Side-chain swaps in an antibody Fv against a NifX-family protein

The target was a predicted Fe-Mo cluster-binding protein of the NifX family, from an unclassified Butyrivibrio. Its site lay across several strands and their neighboring loops, mixing acidic side chains with aromatic and aliphatic ones.

Target sequence: MKYQVALASYSGENIDLHFGRCVKFLIAEITDNANWEYVDEIDTGLACNGGCDHENIEAVAEKISHCKYALSARIGPGAARILLSKGIKALEIENEIDQAIEKLMIYDRARSDRAVVENT

Starting Fv: VH: QVQLQQSGPRLVRPSQTLSLTCAISGDSVSGDRLRWSWIRQSPSRGLEWLGRTSYHNTWSNDYAVSVKSRITVNPDTSRNQFTLQLNSVTPEDTALYYCARSILGRRKVSYYFDYWGQGTLVTVSS VL: QSALTQPASVSGSPGQSITISCTGTSSNIGFGNNVSWYQQHPDKAPKVLLYEVSKRASGVSSRFSGSKSGNTASLTISGLQAEDQADYHCSSLERLFLPVFGGGTKLTVL

A model of the two together, with the target as the first chain:
């Protein structure tokens, strides 16, 4: 089982950017909620430049639409809703990237376990 | 045994488009985490990274600010190669041009150029 | 003007150790472990020596070592040999994104 996550990071060590201020996302691939590796970097342009409108956020979401998650230090509820409409769950996690991904794996396991129970 | 083989014209007139090709053997231009770059070298500026193309689910390009308005790097999966196009050249674009491969680090945001083409000296003059 | 500063030339005698410096900023050399070094003989393409500051590329002699402190990276060549006479280039990532290079250092073996 594999999924990808977009990381809003200026430093390359921490999740340290607001979603709207991120111009290039790091992409990690997580395997079996145990291992992860960087697999890509995607230039999305700014979602928020003077203002955050639906079309700008949707354009960013399209470029990362293969990601199950997007991690940023902060994200507005409107932007998070637009990402979710594209199948991307936005999470606010302001940590070192290693730690943020470990927290994500715990979250994803719990989310997957709830989905299995609901369908059985 | 990855090898990068360059080809293209060595003399280009000002205002024309400089076009170079880098053919890849022993690897795939669409390989995961691989980056395919053009780098040039001149006595006045040393080595200068120009741009790259890479594939992961889709094709992406990144270009140096200094040439961003004039450069295109295109992959060709059927021929397993990638090309440089640099428009509206001037004598300032005279340089030794290299293609090079790099790999995105698995756990660190780092990479280095592990394979280089043989180089093509391109002169821009009338 | 190069993003990273290297001395224009360095010289040494066979058997000695020499060090080539590469000075950048906190947004490139001073951040993370994204320094690489390339050797270039006359009329040849560059060849990677070191990556991630101190890791040797495949087939590179243990006589080549790297380190960094603050915003300065260093390449050290011990047991200097005549075939080490070449140009040496440092590289890093600007803001962990775009590759940048030093101006190059010509090493002369006397």
């Amino acid at each position: 089982m594999k999924y990808q996550v977009a990381l809003a990071s200026y430093s390359g060590e921490n999740i340290d950017l607001h979603f709207g201020r991120c111009v290039k996302f790091l992409i990690a691939e997580i395997t079996d909620n145990a291992n992860w590796e960087y697999v890509d970097e995607i230039d999305t342009g700014l979602a928020c430049n003077g203002g955050c409108d639906h079309e700008n956020i949707e354009a960013v979401a399209e470029k990362i639409s293969h990601c199950k998650y997007a991690l940023s230090a902060r994200i507005g509820p409107g932007a998070a809703r637009i990402l979710l409409s594209k199948g991307i769950k936005a999470l606010e996690i302001e940590n070192e990237i290693d730690q943020a991904i470990e927290k994500l794996m715990i979250y994803d396991r719990a989310r997957s376990d709830r989905a299995v129970v609901e369908n059985t | 045994q990855v090898q990068l083989q360059q080809s293209g014209p060595r003399l280009v007139r000002p205002s024309q488009t400089l076009s170079l090709t880098c053919a890849i053997s022993g690897d795939s231009v669409s390989g995961d985490r691989l980056r395919w770059s053009w780098i040039r070298q001149s006595p006045s500026r040393g080595l200068e990274w120009l741009g790259r193309t890479s594939y992961h689910n889709t094709w992406s390009n990144d270009y140096a600010v200094s040439v961003k308005s004039r450069i295109t790097v295109n992959p060709d999966t059927s021929r397993n190669q990638f090309t440089l196009q640099l428009n509206s050249v001037t004598p300032e674009d005279t340089a030794l041009y290299y293609c090079a491969r790099s790999i995105l680090g698995r756990r660190k945001v780092s990479y280095y150029f592990d394979y280089w083409g043989q180089g093509t000296l391109v002169t821009v003059s009338s | 003007q190069s993003a990273l500063t290297q001395p224009a030339s360095v010289s040494g005698s066979p058997g000695q150790s020499i060090t080539i410096s590469c000075t950048g900023t906190s947004s490139n050399i001073g951040f993370g472990n994204n320094v690489s070094w390339y050797q270039q003989h006359p009329d040849k393409a560059p060849k990677v020596l070191l990556y991630e500051v101190s890791k040797r590329a495949s087939g590179v002699s243990s006589r080549f070592s790297g380190s960094k402190s603050g915003n300065t990276a260093s390449l050290t060549i011990s047991g200097l040999q005549a075939e080490d006479q070449a140009d040496y280039h440092c590289s890093s990532l600007e803001r962990l994104f775009l590759p940048v290079f030093g101006g190059g250092t010509k090493l002369t073996v006397l």

HC and LC mark residues of the antibody's heavy and light chains, numbered sequentially along each chain. All structures were computed, and every verdict on binding was a prediction from a modeled interface, with nothing measured.

The first mutant, HC R106I, was disfavored by the calculation relative to the start. In CDR-H3, HC Arg106 had lain against target Glu37, formed a salt bridge with it, and shared a backbone hydrogen bond with target Tyr38. Isoleucine could not supply the charge, but the mutant was not placed reliably on the target, so the cause remained uncertain.

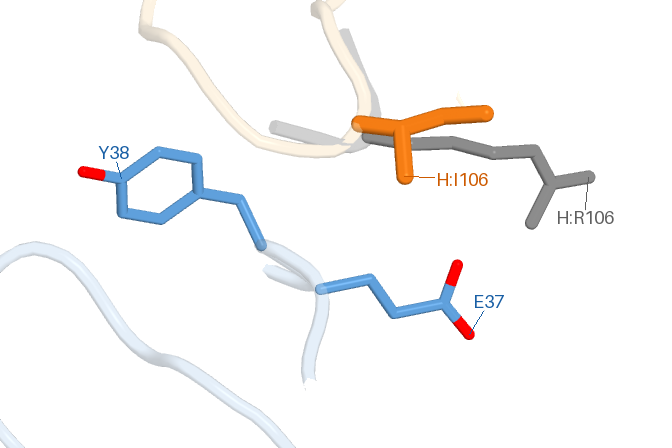
HC R106I beside target Glu37 and Tyr38, with the old side chain in gray, the new one in orange and target residues in blue. Each close-up shows one of several predicted models, with close polar atoms joined by dashes; the description keeps to bonds found in a majority of the models.

HC G105T also scored below the start. HC Gly105 had only grazed target Tyr38, and the threonine mutant gave no trustworthy arrangement to inspect. Glycine permits backbone angles that other residues resist, so the loop may have needed that freedom.

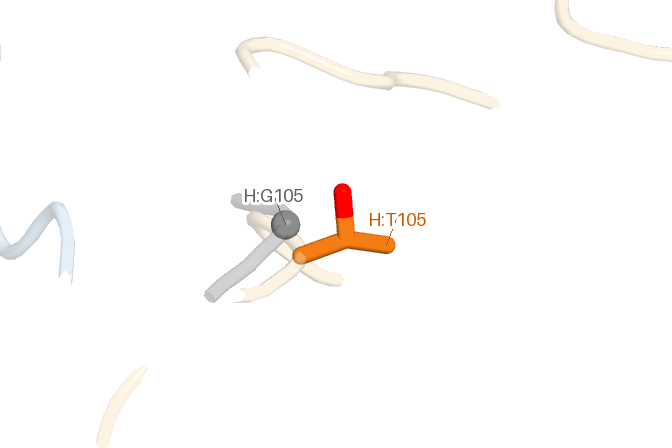
HC G105T, with no target residue near enough to be drawn.

HC S54W came out far ahead in the prediction and became the incumbent, the design on which further swaps were made. In CDR-H2, serine had made no lasting target contact, whereas tryptophan hydrogen-bonded to target Asp40 and rested against Glu41. Its large ring and NH donor probably suited it to reaching this acidic stretch. Elsewhere, HC Arg33 gained a hydrogen bond to the backbone of target Tyr38, HC Arg35 formed a salt bridge with target Glu41, and LC Phe97 met target Leu26.

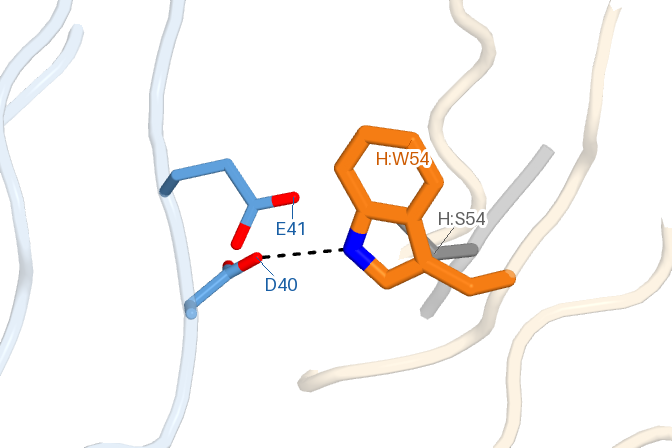
HC S54W with target Asp40 and Glu41.

LC R95Y scored above the incumbent and was carried forward. This CDR-L3 arginine had touched target Tyr10 at the start but had no steady contact once HC Trp54 was present. Tyrosine packed against Tyr10, plausibly a better pairing of ring with ring. Its neighbor LC Leu96 left target Ser11 for Val23 and Lys24, gaining a backbone hydrogen bond to the latter, while HC Arg35 and HC Trp54 lost their contacts with target Glu41.

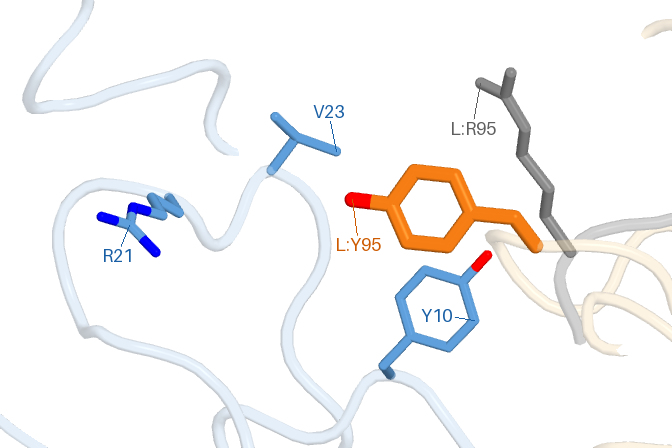
LC R95Y with target Tyr10, Arg21 and Val23.

LC L96P scored about level with the incumbent and was not kept. Proline preserved leucine's packing against target Val23 and Lys24 and the backbone hydrogen bond to Lys24. LC Tyr95 picked up contacts with target Leu17 and the Val23 backbone, without evident benefit.

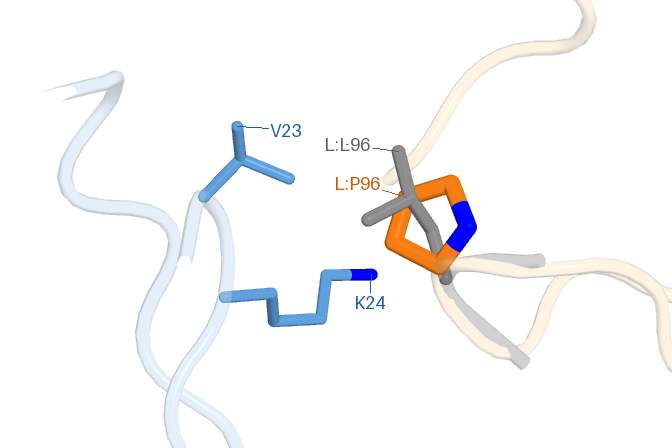
LC L96P with target Val23 and Lys24.

With HC R107V, the design came out behind in the prediction. The CDR-H3 arginine had both leaned on target Trp36 and hydrogen-bonded to its backbone. Valine kept only the packing, and a salt bridge from HC Lys108 to target Glu13 also disappeared. The missing polar contacts were a likely cause.

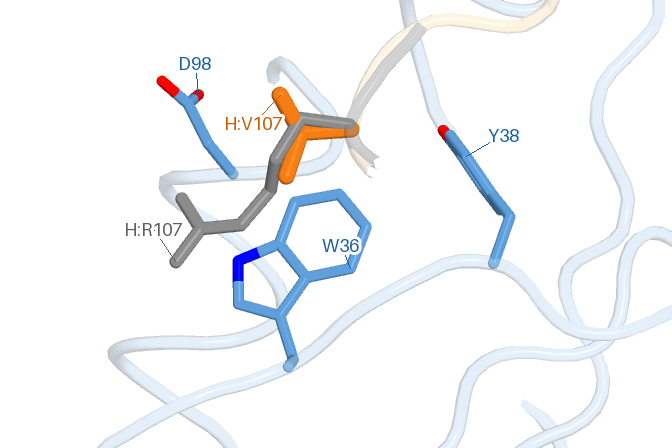
HC R107V with target Trp36, Tyr38 and Asp98.

The double mutant LC A57P + LC L96P left the prediction essentially unchanged, and the incumbent stayed. LC position 57, in CDR-L2, had no stable target contact as either alanine or proline. LC Pro96 behaved as it had alone, holding target Val23 and Lys24 while LC Tyr95 made the same added contacts.

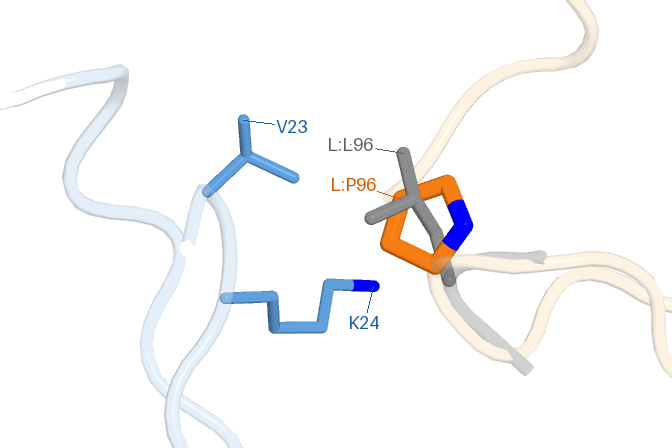
LC L96P in the double mutant, with target Val23 and Lys24.

HC N61P was neither favored nor disfavored, and was set aside. Asparagine and proline alike only brushed target Asp43, suggesting that this CDR-H2 position contributed little to the interface.

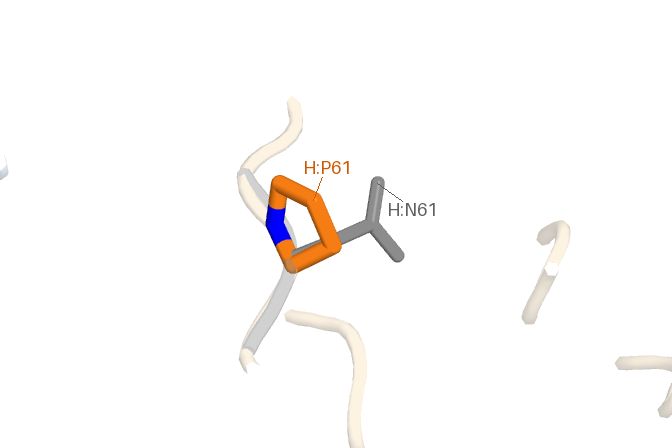
HC N61P, with no target residue close enough to show.

LC L96M roughly tied with the incumbent and did not replace it. Methionine, a nonpolar residue of similar size, reproduced leucine's contacts with target Val23 and Lys24. As with proline, the same contacts accompanied much the same outcome.

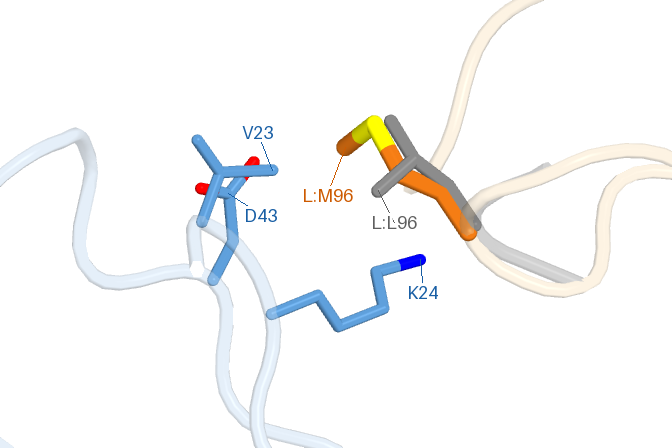
LC L96M with target Val23, Lys24 and Asp43.

The calculation disfavored HC R107M. Methionine still lay against target Trp36 but lacked the hydrogen bond to its backbone. HC Arg106 also stopped packing against target Glu37, although LC Phe97 gained contact with target Lys24. Since both a short and a long nonpolar replacement fell behind, arginine's ability to donate a hydrogen bond probably mattered.

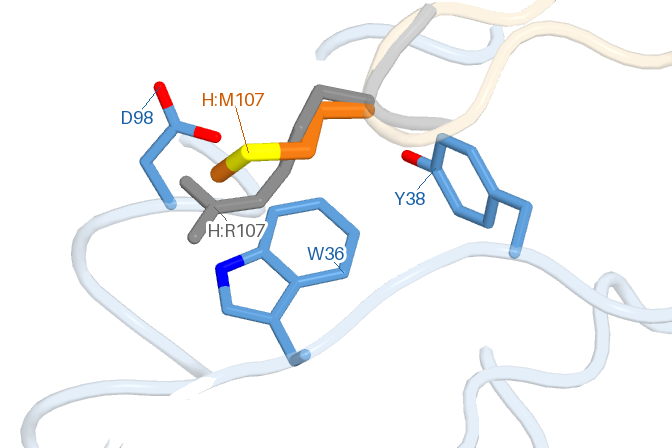
HC R107M with target Trp36, Tyr38 and Asp98.

HC G105D + LC Y95F scored below the incumbent. Aspartate, like glycine, scarcely reached target Tyr38, and phenylalanine retained the packing against target Tyr10. The salt bridge between HC Lys108 and target Glu13 was lost, amid some added packing elsewhere. Placing an acid near an acidic surface, at a position where threonine had also fared poorly, could have been costly, but the missing tyrosine hydroxyl could not be excluded as a cause.

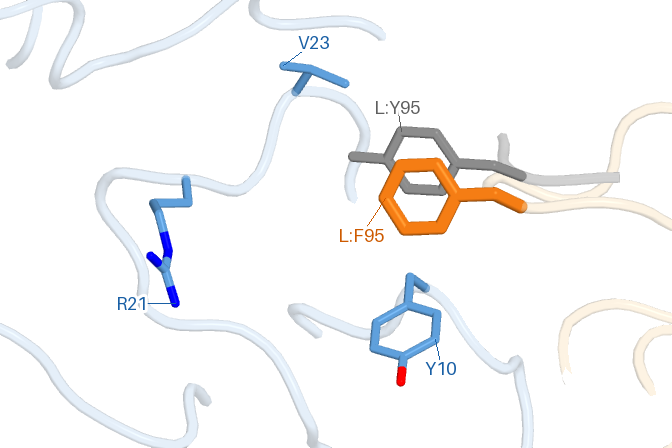
LC Y95F with target Tyr10, Arg21 and Val23.

HC L104N + LC F31V came out behind as well. HC Leu104 had covered target Tyr38, Val39 and Asp40, whereas asparagine merely skimmed Glu41. In CDR-L1, valine kept phenylalanine's contacts with target Tyr10 and Ser11. Among other shifts, HC Arg35 and HC Trp54 regained target Glu41, while LC Leu96 lost target Val23 and its hydrogen bond to Lys24. Losing the nonpolar cover of HC Leu104 was a plausible explanation, though neither swap was tested alone.

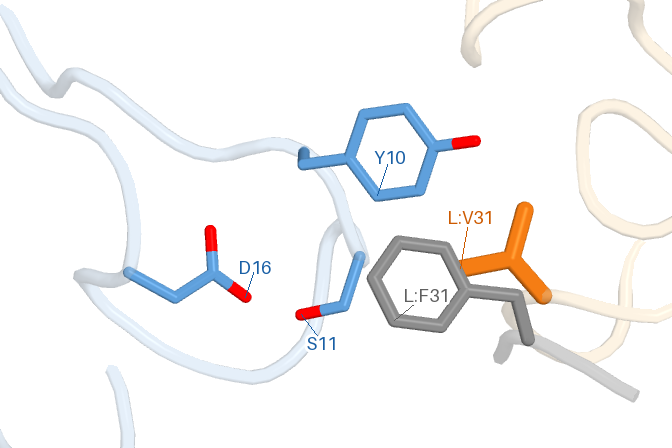
LC F31V with target Tyr10, Ser11 and Asp16.

LC F31H + LC L96Y was favored by the calculation and became the incumbent. Histidine kept contact with target Ser11 but gave up Tyr10. LC Tyr96 retained leucine's contacts, added packing against target Tyr10 and Leu17, and gained hydrogen bonds to the backbones of Tyr10 and Val23, the former through its own backbone. LC Phe97 also reached target Tyr10. Meanwhile HC Arg52 lost its salt bridge with target Glu41, and HC Asp62 no longer sat near the like-charged target Asp43. A broad ring with a polar tip seemed to suit this patch, but the credit belonged to the two swaps together.

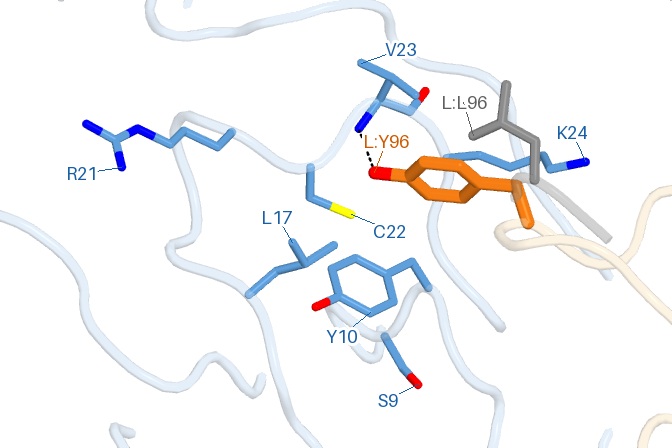
LC L96Y with target Ser9, Tyr10, Leu17, Arg21, Cys22, Val23 and Lys24.

HC R106Y came out about even with the new incumbent and was not adopted. Tyrosine gave up the salt bridge with target Glu37 but still packed against it and kept the backbone hydrogen bond with Tyr38. LC Phe97 lost contact with target Tyr10. The charge therefore appeared dispensable in this background, and the earlier isoleucine may have suffered instead from its branching close to the backbone.

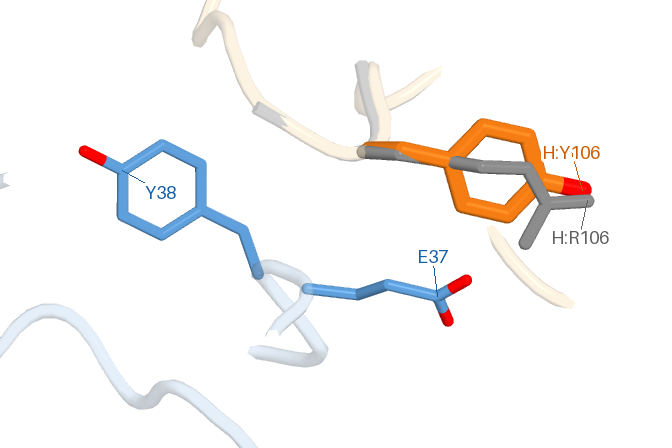
HC R106Y with target Glu37 and Tyr38.

The best design overall carried HC S54W + LC F31H + LC R95Y + LC L96Y. It scored far above the start, and its interface was modeled with confidence.

Final Fv: VH: QVQLQQSGPRLVRPSQTLSLTCAISGDSVSGDRLRWSWIRQSPSRGLEWLGRTWYHNTWSNDYAVSVKSRITVNPDTSRNQFTLQLNSVTPEDTALYYCARSILGRRKVSYYFDYWGQGTLVTVSS VL: QSALTQPASVSGSPGQSITISCTGTSSNIGHGNNVSWYQQHPDKAPKVLLYEVSKRASGVSSRFSGSKSGNTASLTISGLQAEDQADYHCSSLEYYFLPVFGGGTKLTVL

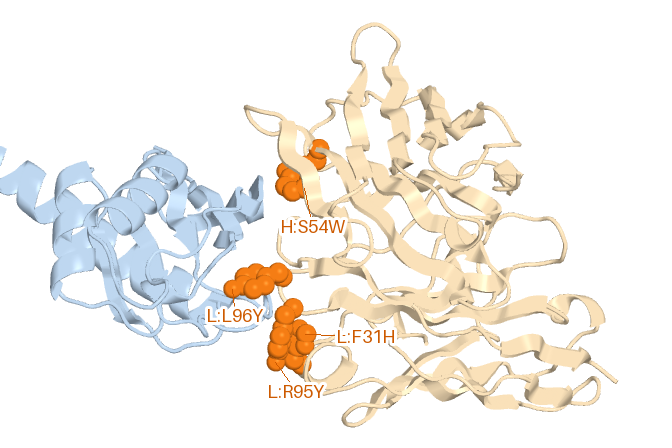
The whole final complex, with the target in pale blue, the binder in pale orange and side chains that differ from the start as orange spheres.

The predictions favored a binder that held two parts of this target. Along the strand from target Asn35 to Glu41, they preferred tryptophan at HC 54, a hydrogen-bonding arginine at HC 107, and either arginine or tyrosine at HC 106, whose backbone paired with target Tyr38. A nonpolar leucine at HC 104 and glycine at HC 105 also appeared worth keeping. Around target Tyr10, Leu17, Val23 and Lys24, they favored tyrosine at LC 95, and tyrosine at LC 96 together with histidine at LC 31. The choices to avoid were nonpolar replacements at HC 107, isoleucine at HC 106, threonine at HC 105 and, less certainly, aspartate at HC 105 or asparagine at HC 104.